# Designing a minibinder against a YcaO domain-containing protein

The target is a YcaO domain-containing protein from Nitrobacteraceae.

Target sequence: MHRAKKNVEELEAIGLQRLRMRPGCRGVSCLTLTLDDDGEWSLVPYGLGSSDGDLIRRAALAVSHQMHDEFDLIADT

Starting binder sequence: MKEFFELLIVFLKSKGMEKEASIVTEVLEELKGEKVSNAEILIKIIEKAEKNPDVDLDRFIPAFREFVRKELRKRQ

Structure prediction before any mutation:
Amino acid sequence: MHRAKKNVEELEAIGLQRLRMRPGCRGVSCLTLTLDDDGEWSLVPYGLGSSDGDLIRRAALAVSHQMHDEFDLIADT
Amino acid sequence: MKEFFELLIVFLKSKGMEKEASIVTEVLEELKGEKVSNAEILIKIIEKAEKNPDVDLDRFIPAFREFVRKELRKRQ
Repeated sequence: MHRAKKNVEELEAIGLQRLRMRPGCRGVSCLTLTLDDDGEWSLVPYGLGSSDGDLIRRAALAVSHQMHDEFDLIADT
Repeated sequence: MKEFFELLIVFLKSKGMEKEASIVTEVLEELKGEKVSNAEILIKIIEKAEKNPDVDLDRFIPAFREFVRKELRKRQ
């Protein structure tokens, strides 16, 4: 399985676009990427205000999981 | 897991961001002994920062992103 190589900013942008297409997530404007213990990564929304945070956070994790099959995170370029 | 955020605390202090470092410390203490992911820890940090007027999320997120890039470079 060949995965496209993307940096932090690229994954944040792709993830945000996909997240906003999911039910209840259209108002999300900000994601940040964090690293796990095992070298995996996750996208975390912030700046949610009074939005349904649990729904949006779960959707962001689902988007991250789908993206793990498509992209490898690289440091830069 | 604690190691990633412990290194973040050191990084934040090196930038003079003591209030932000304190929030991270508080979250790690609250989650001590719990099996949680880095994403869950970050969510808690963000939630606590949003409720604390002394902490500026607009300063924290760029610093956190810089830290992530630094850590990713170490793992090359």

Every structure and binding effect here is a model's prediction, not an experimental finding.

## Helix 4 and the target's strand backbone

Trial 1 makes I61M and R69K in the binder, and predicted binding improves over the starting design. Both sit on helix 4. Isoleucine 61 rests against target Y46, while the longer methionine also reaches T32. Lysine 69 keeps arginine's salt bridge to target E9, adds one to D76 and leans against V8. Binder N38 also gains a hydrogen bond from its backbone to target D36. Either substitution could be responsible, and we carry both forward as the incumbent, our best design so far.

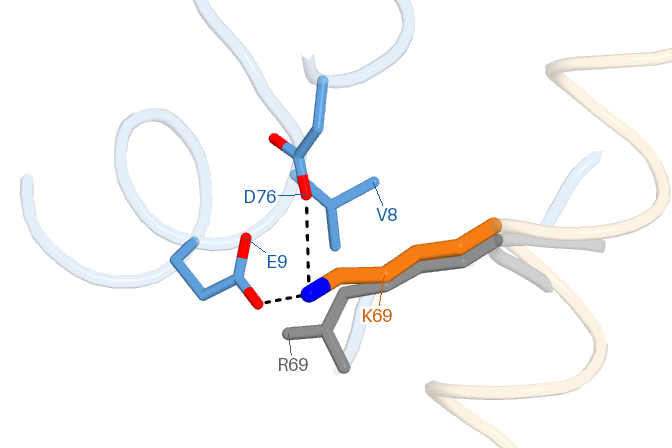
R69K beside target V8, E9 and D76, with the old side chain in gray, the new one in orange and target residues in blue. Throughout, dashed lines are the polar contacts of just the one model drawn; the text follows the consensus of the predictions, so the two can differ.

Trial 2 puts N38V and R65M in place, and predicted binding falls sharply. In the incumbent, N38 on helix 3 hydrogen-bonds to the backbone of target L35, and R65 on helix 4 forms a salt bridge with target E12. Neither hydrophobic replacement can do that chemistry. The model finds no reliable placement for this binder, so we have no new contacts to read.

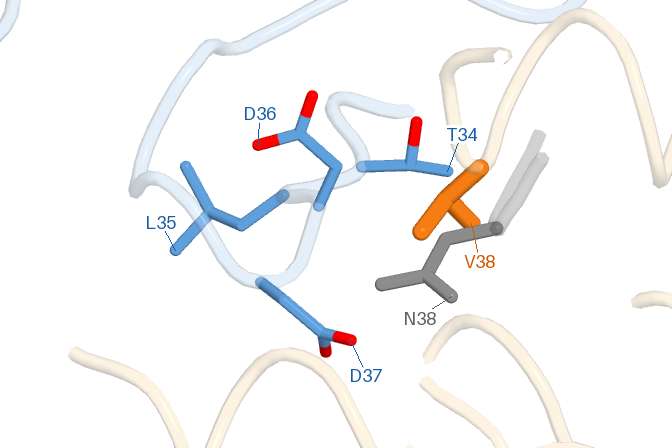
N38V near target T34, L35, D36 and D37.

With N38H and R65F in trial 3, binding is expected to decrease greatly relative to the incumbent. Histidine keeps the hydrogen bond to target L35, but the one to D36 goes. Phenylalanine abandons target E12 for T32, V44 and Y46. The binder shifts, loosening the hydrophobic contacts of its F4, L42 and I46 and bringing its E47 near the like-charged target D54. A new aromatic contact apparently cannot make up for that disruption.

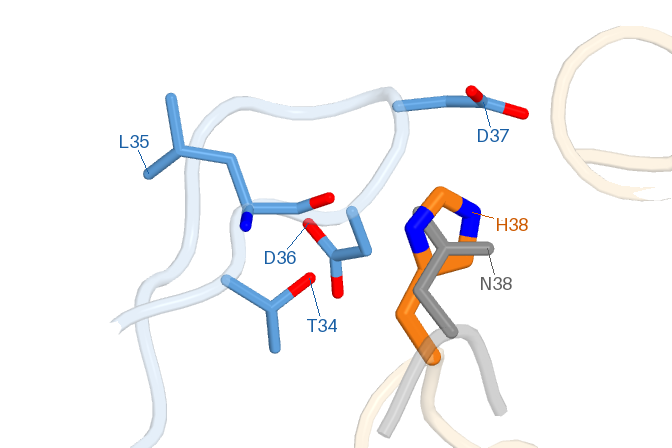
N38H near target T34, L35, D36 and D37.

## Around target L35 and the acidic helix

For trial 4, F4W with I46V, the predicted effect on binding is unfavorable. Binder position 4, on helix 1, still meets target L35, and position 46, on helix 3, still meets target Y46. Perhaps one side chain is now too large or the other too small, but the contacts do not explain the loss.

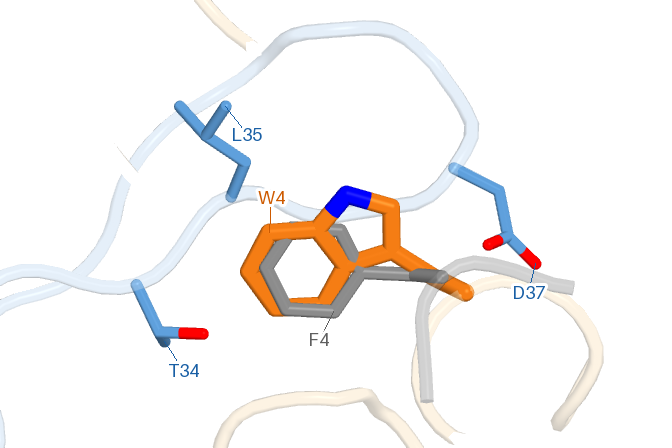
F4W beside target T34, L35 and D37.

Trial 5 brings A49V and R65K, and modelled binding improves over the incumbent. Position 49, on helix 3, has no lasting target contact in either form. Arginine 65 lies against target V8 and E9 and pairs with E12; lysine gives up that packing but forms salt bridges with both glutamates. A flexible positive charge plausibly suits this acidic helix, though valine could be helping within the binder. We keep both.

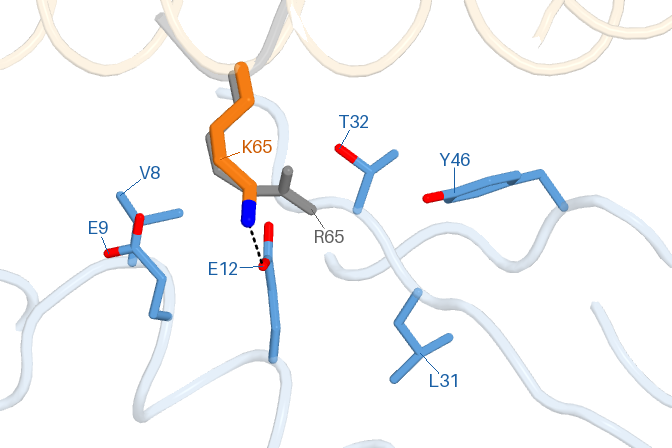
R65K among target V8, E9, E12, L31, T32 and Y46.

With F4L and L72Q in trial 6, predicted binding falls. Leucine 4 still touches target L35. On helix 4, L72 sits against target L73, I74 and A75, and glutamine loses I74. A polar amide is probably a poor match for that hydrophobic patch. However, binder N38 also loses some of its hold and K65 loses its bridge to target E9, so the cost may be spread around.

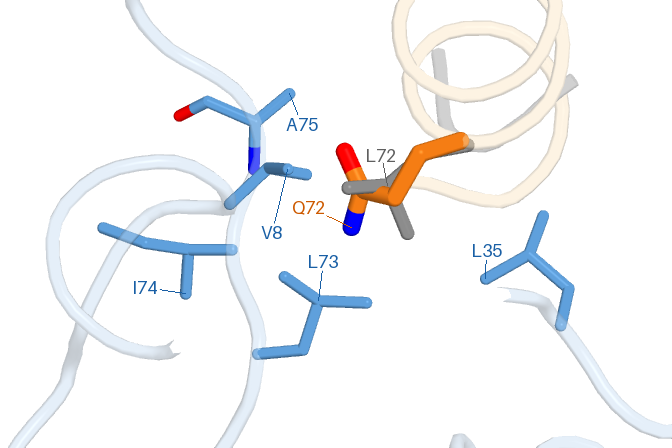
L72Q near target V8, L35, L73, I74 and A75.

For K2N and L72V in trial 7, we expect binding to increase relative to the incumbent. Asparagine, in the binder's opening loop, gives up lysine's salt bridge to target D37. Valine keeps all of leucine's partners and adds target L35, although binder V68 lets go of that residue. Binder K69 settles against target E9 as K65 loses its bridge there. A compact hydrophobic side chain may fit well at 72, but we cannot separate the two substitutions. Both go into the new incumbent.

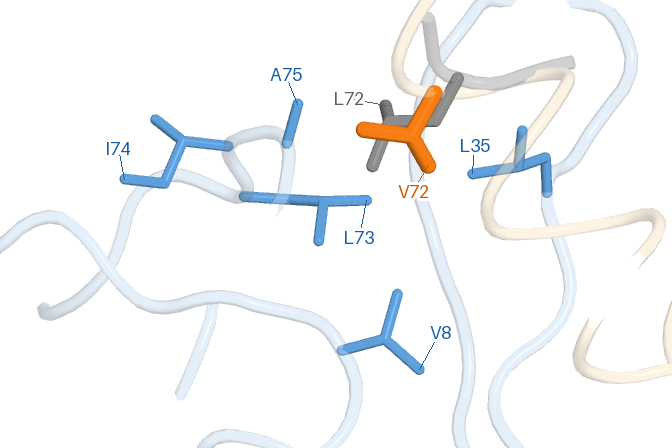
L72V near target V8, L35, L73, I74 and A75.

In trial 8, L57M with V72W, the computed effect on binding is unfavorable. On helix 4, L57 only grazes target Y46 and G47, whereas methionine rests on Y46. Tryptophan reaches target W41 and hydrogen-bonds to the backbone of L73, but loses I74, just as glutamine did. The large ring may be too bulky to sit well in this patch.

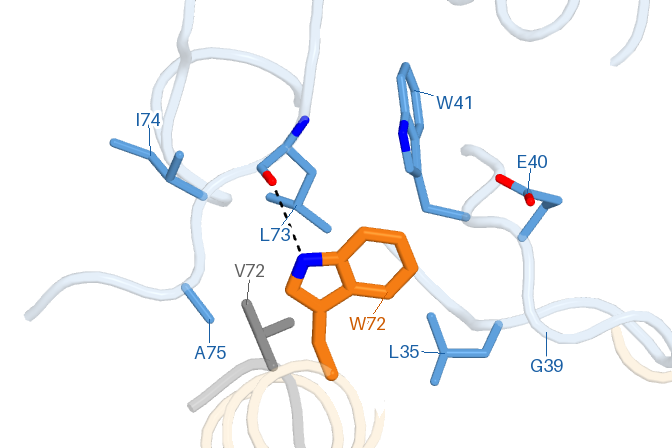
V72W among target L35, G39, E40, W41, L73, I74 and A75.

## Target T32, Y46 and the interface margins

Trial 9 tries E47W and M61V, and predicted binding deteriorates. Binder E47, on helix 3, only brushes target R57, and tryptophan finds no regular partner. Valine 61 keeps target Y46 but no longer reaches T32. That lost reach is the likelier explanation, and it undoes a contact gained in trial 1.

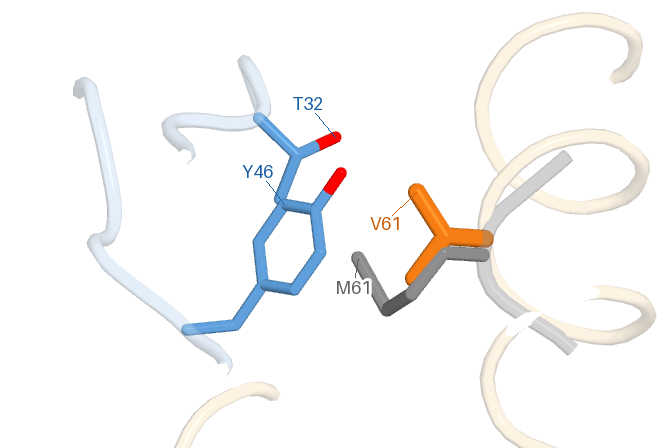
M61V beside target T32 and Y46.

With R73Q and Q76E in trial 10, modelled binding stays about level. At the binder's C-terminal end, glutamine 73 lies closer against target A75 than arginine does, and glutamate 76 adds a hydrogen bond to that residue's backbone. Meanwhile, binder V72 loses target I74. The changes may offset one another, and the incumbent stays.

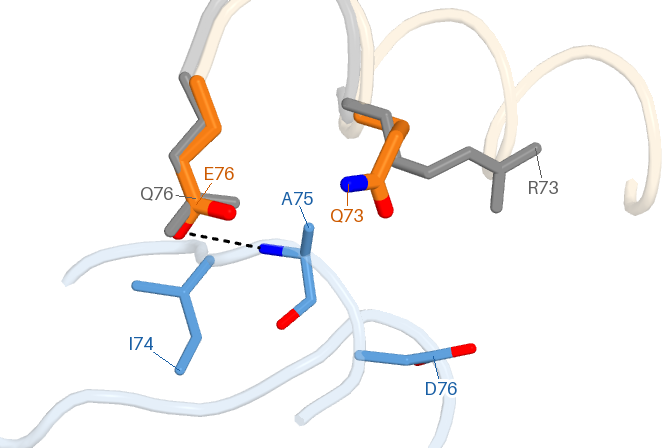
Q76E and R73Q near target I74, A75 and D76.

Given I43D and R75M in trial 11, binding is expected to stay roughly level with the incumbent. Aspartate 43, on helix 3, keeps isoleucine's contact with target R57 and adds a salt bridge. Position 75, on helix 4, trades target L35 for G39. The new charge pair looks attractive, but it may only repay the cost of taking those charges out of water. Neither substitution is kept.

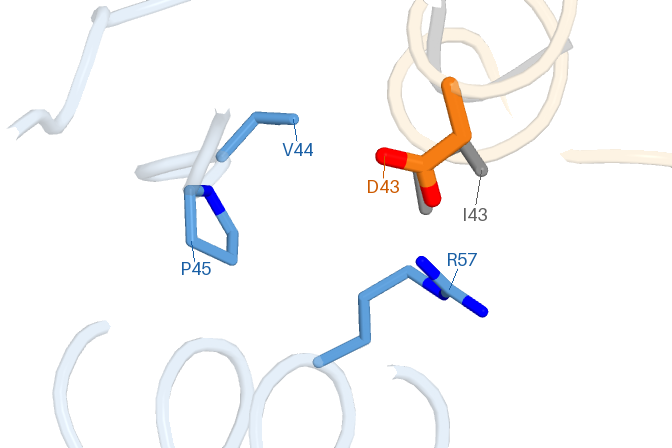
I43D near target V44, P45 and R57.

For trial 12, E20D with K51A, the predicted effect on binding is essentially null. These binder positions, on helices 2 and 3, make no sustained contact with the target before or after. That fits the outcome, and we leave the incumbent as it is.

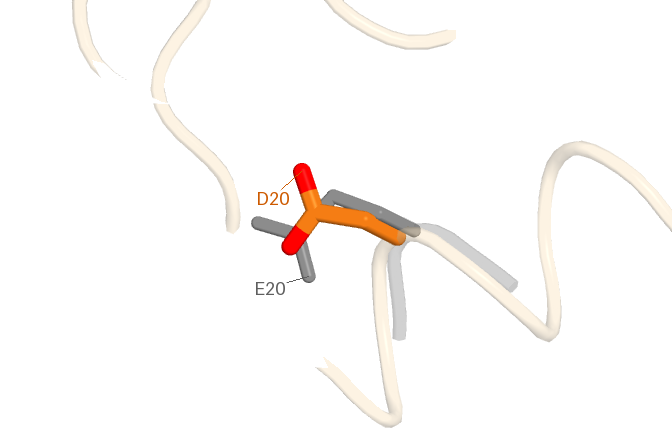
E20D, with no target residue near enough to be drawn.

Trial 13 combines M61V and R75Y, and computed binding deteriorates versus the incumbent. Valine again loses target T32. Tyrosine keeps arginine's contact with target L35 and adds G39, while binder K69 no longer nestles against target V8 and E9. A second predicted loss with M61V strengthens the case for methionine, although valine has a companion substitution each time.

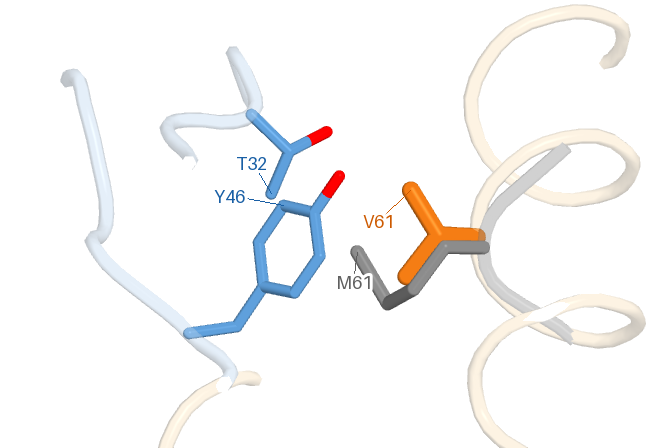
M61V beside target T32 and Y46.

With A39L and R75Y in trial 14, predicted binding falls. Binder A39, on helix 3, sits just within reach of target T34, S42 and V44, and leucine presses against V44. This time tyrosine 75 has no stable partner, so that position's contact with target L35 is gone. Leucine may crowd a narrow space, or tyrosine may be the liability, since both designs containing it fare worse.

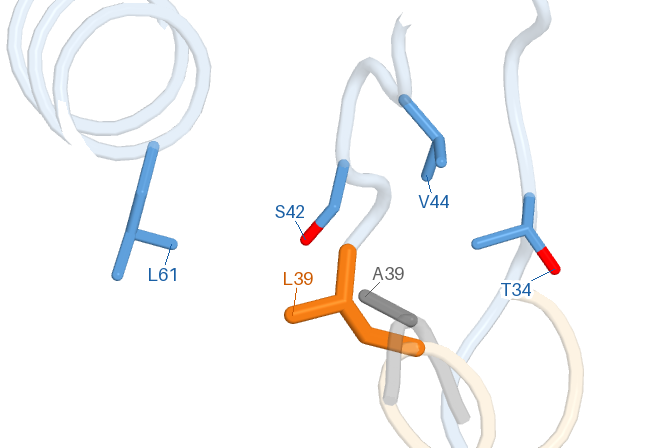
A39L among target T34, S42, V44 and L61.

## Along helix 4 and across the target's strands

With G33D and K65R in trial 15, we expect binding to stay about level with the incumbent. Position 33, in a binder loop, stays clear of the target. Arginine 65 keeps the salt bridge to target E12, lies against E9 and E12, and hydrogen-bonds to the backbone of L31. Either positive residue seems to serve, which cautions us against crediting lysine alone for trial 5. The incumbent is unchanged.

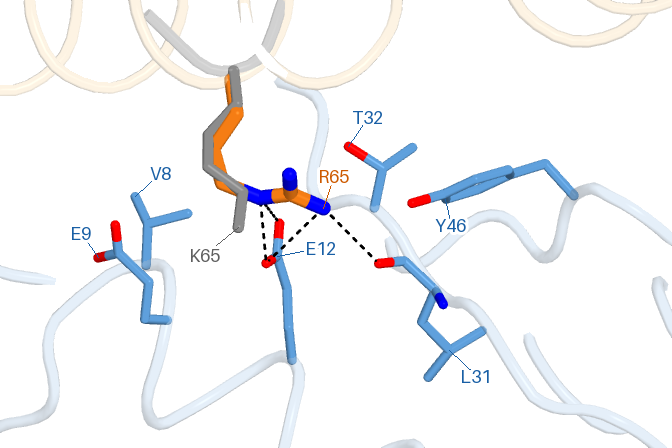
K65R among target V8, E9, E12, L31, T32 and Y46.

For trial 16, F64N with R73W, the modelled effect on binding is close to null. On helix 4, F64 covers target T34, whereas asparagine only skims T32. Tryptophan 73 lies against target A75, which arginine hardly reaches. Either the phenylalanine contact matters little or tryptophan compensates for it. We keep neither.

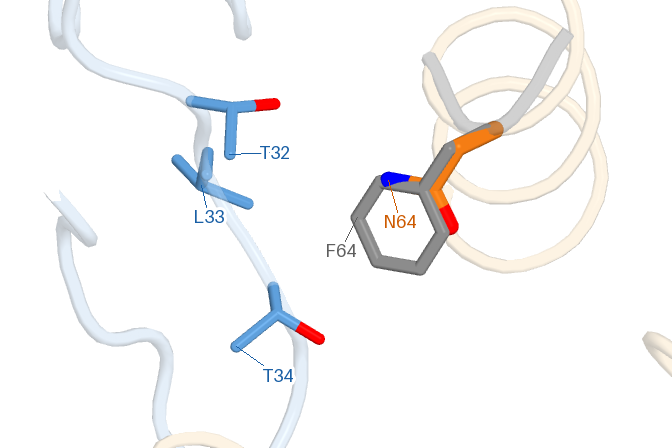
F64N near target T32, L33 and T34.

Trial 17 makes L57R and V72L, and predicted binding holds roughly steady, so the incumbent remains. Arginine 57 makes fuller contact with target Y46 than leucine does. Leucine 72 keeps target L73, I74 and A75 but loses L35, which binder V68 picks up again. Both aliphatic residues appear workable at 72, so valine's advantage in trial 7 remains uncertain.

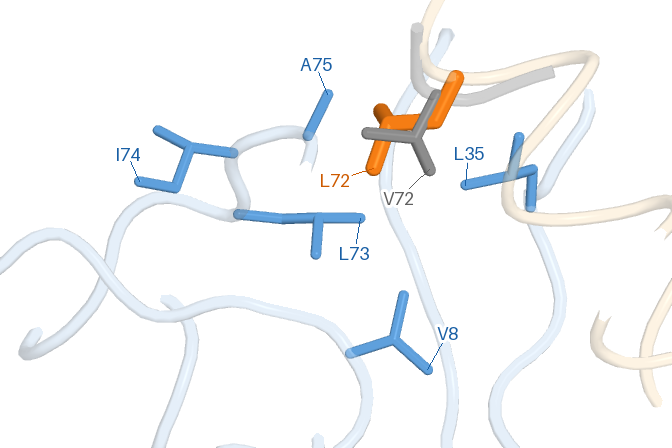
V72L near target V8, L35, L73, I74 and A75.

With E47D and R75S in trial 18, computed binding stays about level. Both side chains get shorter: aspartate loses the faint contact with target R57, and serine no longer reaches target L35. These contacts seem dispensable, so losing L35 at position 75 is unlikely to explain trial 14 by itself. Again the incumbent stays.

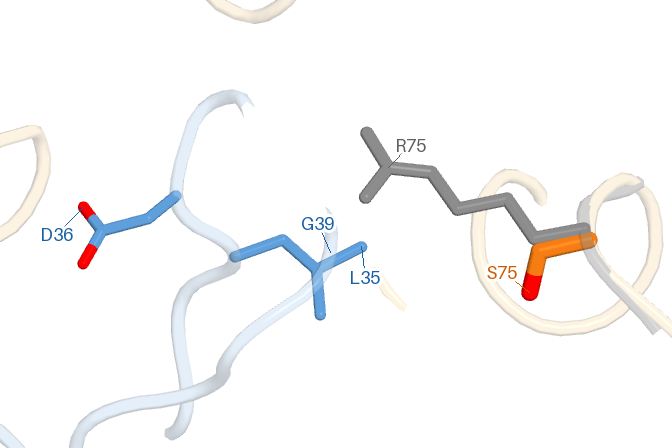
R75S near target L35, D36 and G39.

For N38R and M61N in trial 19, binding is expected to decrease greatly relative to the incumbent. Arginine 38 hydrogen-bonds to the backbone of target L35 and D36 and adds a salt bridge to D37. Asparagine 61 hydrogen-bonds to target Y46 but loses T32. These new polar contacts do not account for so large a drop. Possibly position 61 needs hydrophobic reach, or position 38 needs asparagine's compact geometry.

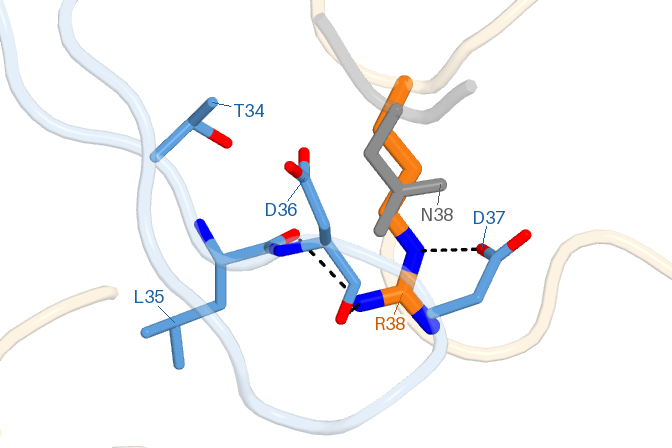
N38R near target T34, L35, D36 and D37.

## What this target wants

The best design is the incumbent from trial 7, carrying K2N, A49V, I61M, R65K, R69K and L72V. Its predicted binding is far better than that of the start, and the model is confident in its interface.

Final binder sequence: MNEFFELLIVFLKSKGMEKEASIVTEVLEELKGEKVSNAEILIKIIEKVEKNPDVDLDRFMPAFKEFVKKEVRKRQ

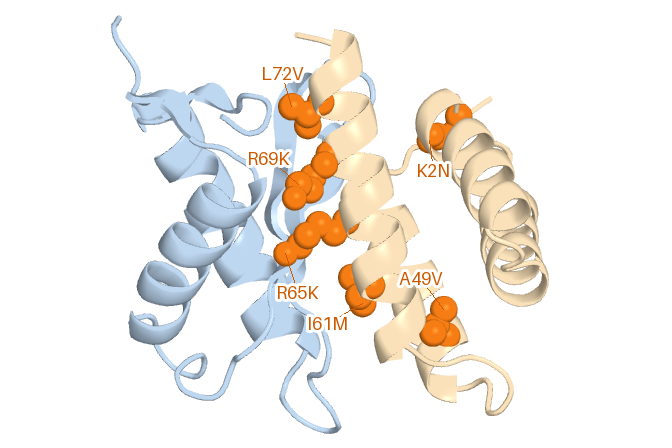
The whole final complex, with the target in pale blue, the binder in pale orange and side chains that differ from the start as orange spheres.

Because the substitutions come in pairs, our lessons about single positions are inferences. The predictions favor asparagine at binder position 38, hydrogen-bonded to target L35 and D36. They favor a long hydrophobic methionine at 61, spanning target T32 and Y46, and an aliphatic valine or leucine at 72, against target L73, I74 and A75. On the acidic side, they favor lysine or arginine at 65 for target E12, and lysine at 69 for E9 and D76.

Around these, binder F4 covers target L35, binder L42 meets T34 and V44, and binder I46 meets Y46. Binder positions 43, 64, 73 and 76 appear more forgiving, and 75 accepts methionine or serine.

The predictions argue most strongly against replacing N38 while also removing the charge at 65 or the methionine at 61. They also disfavor designs with valine at 61, glutamine or tryptophan at 72, tyrosine at 75, or a replacement for F4. Overall, they favor hydrophobic side chains sized to the target's surface, supported by backbone hydrogen bonds and positive charge facing its acidic helix.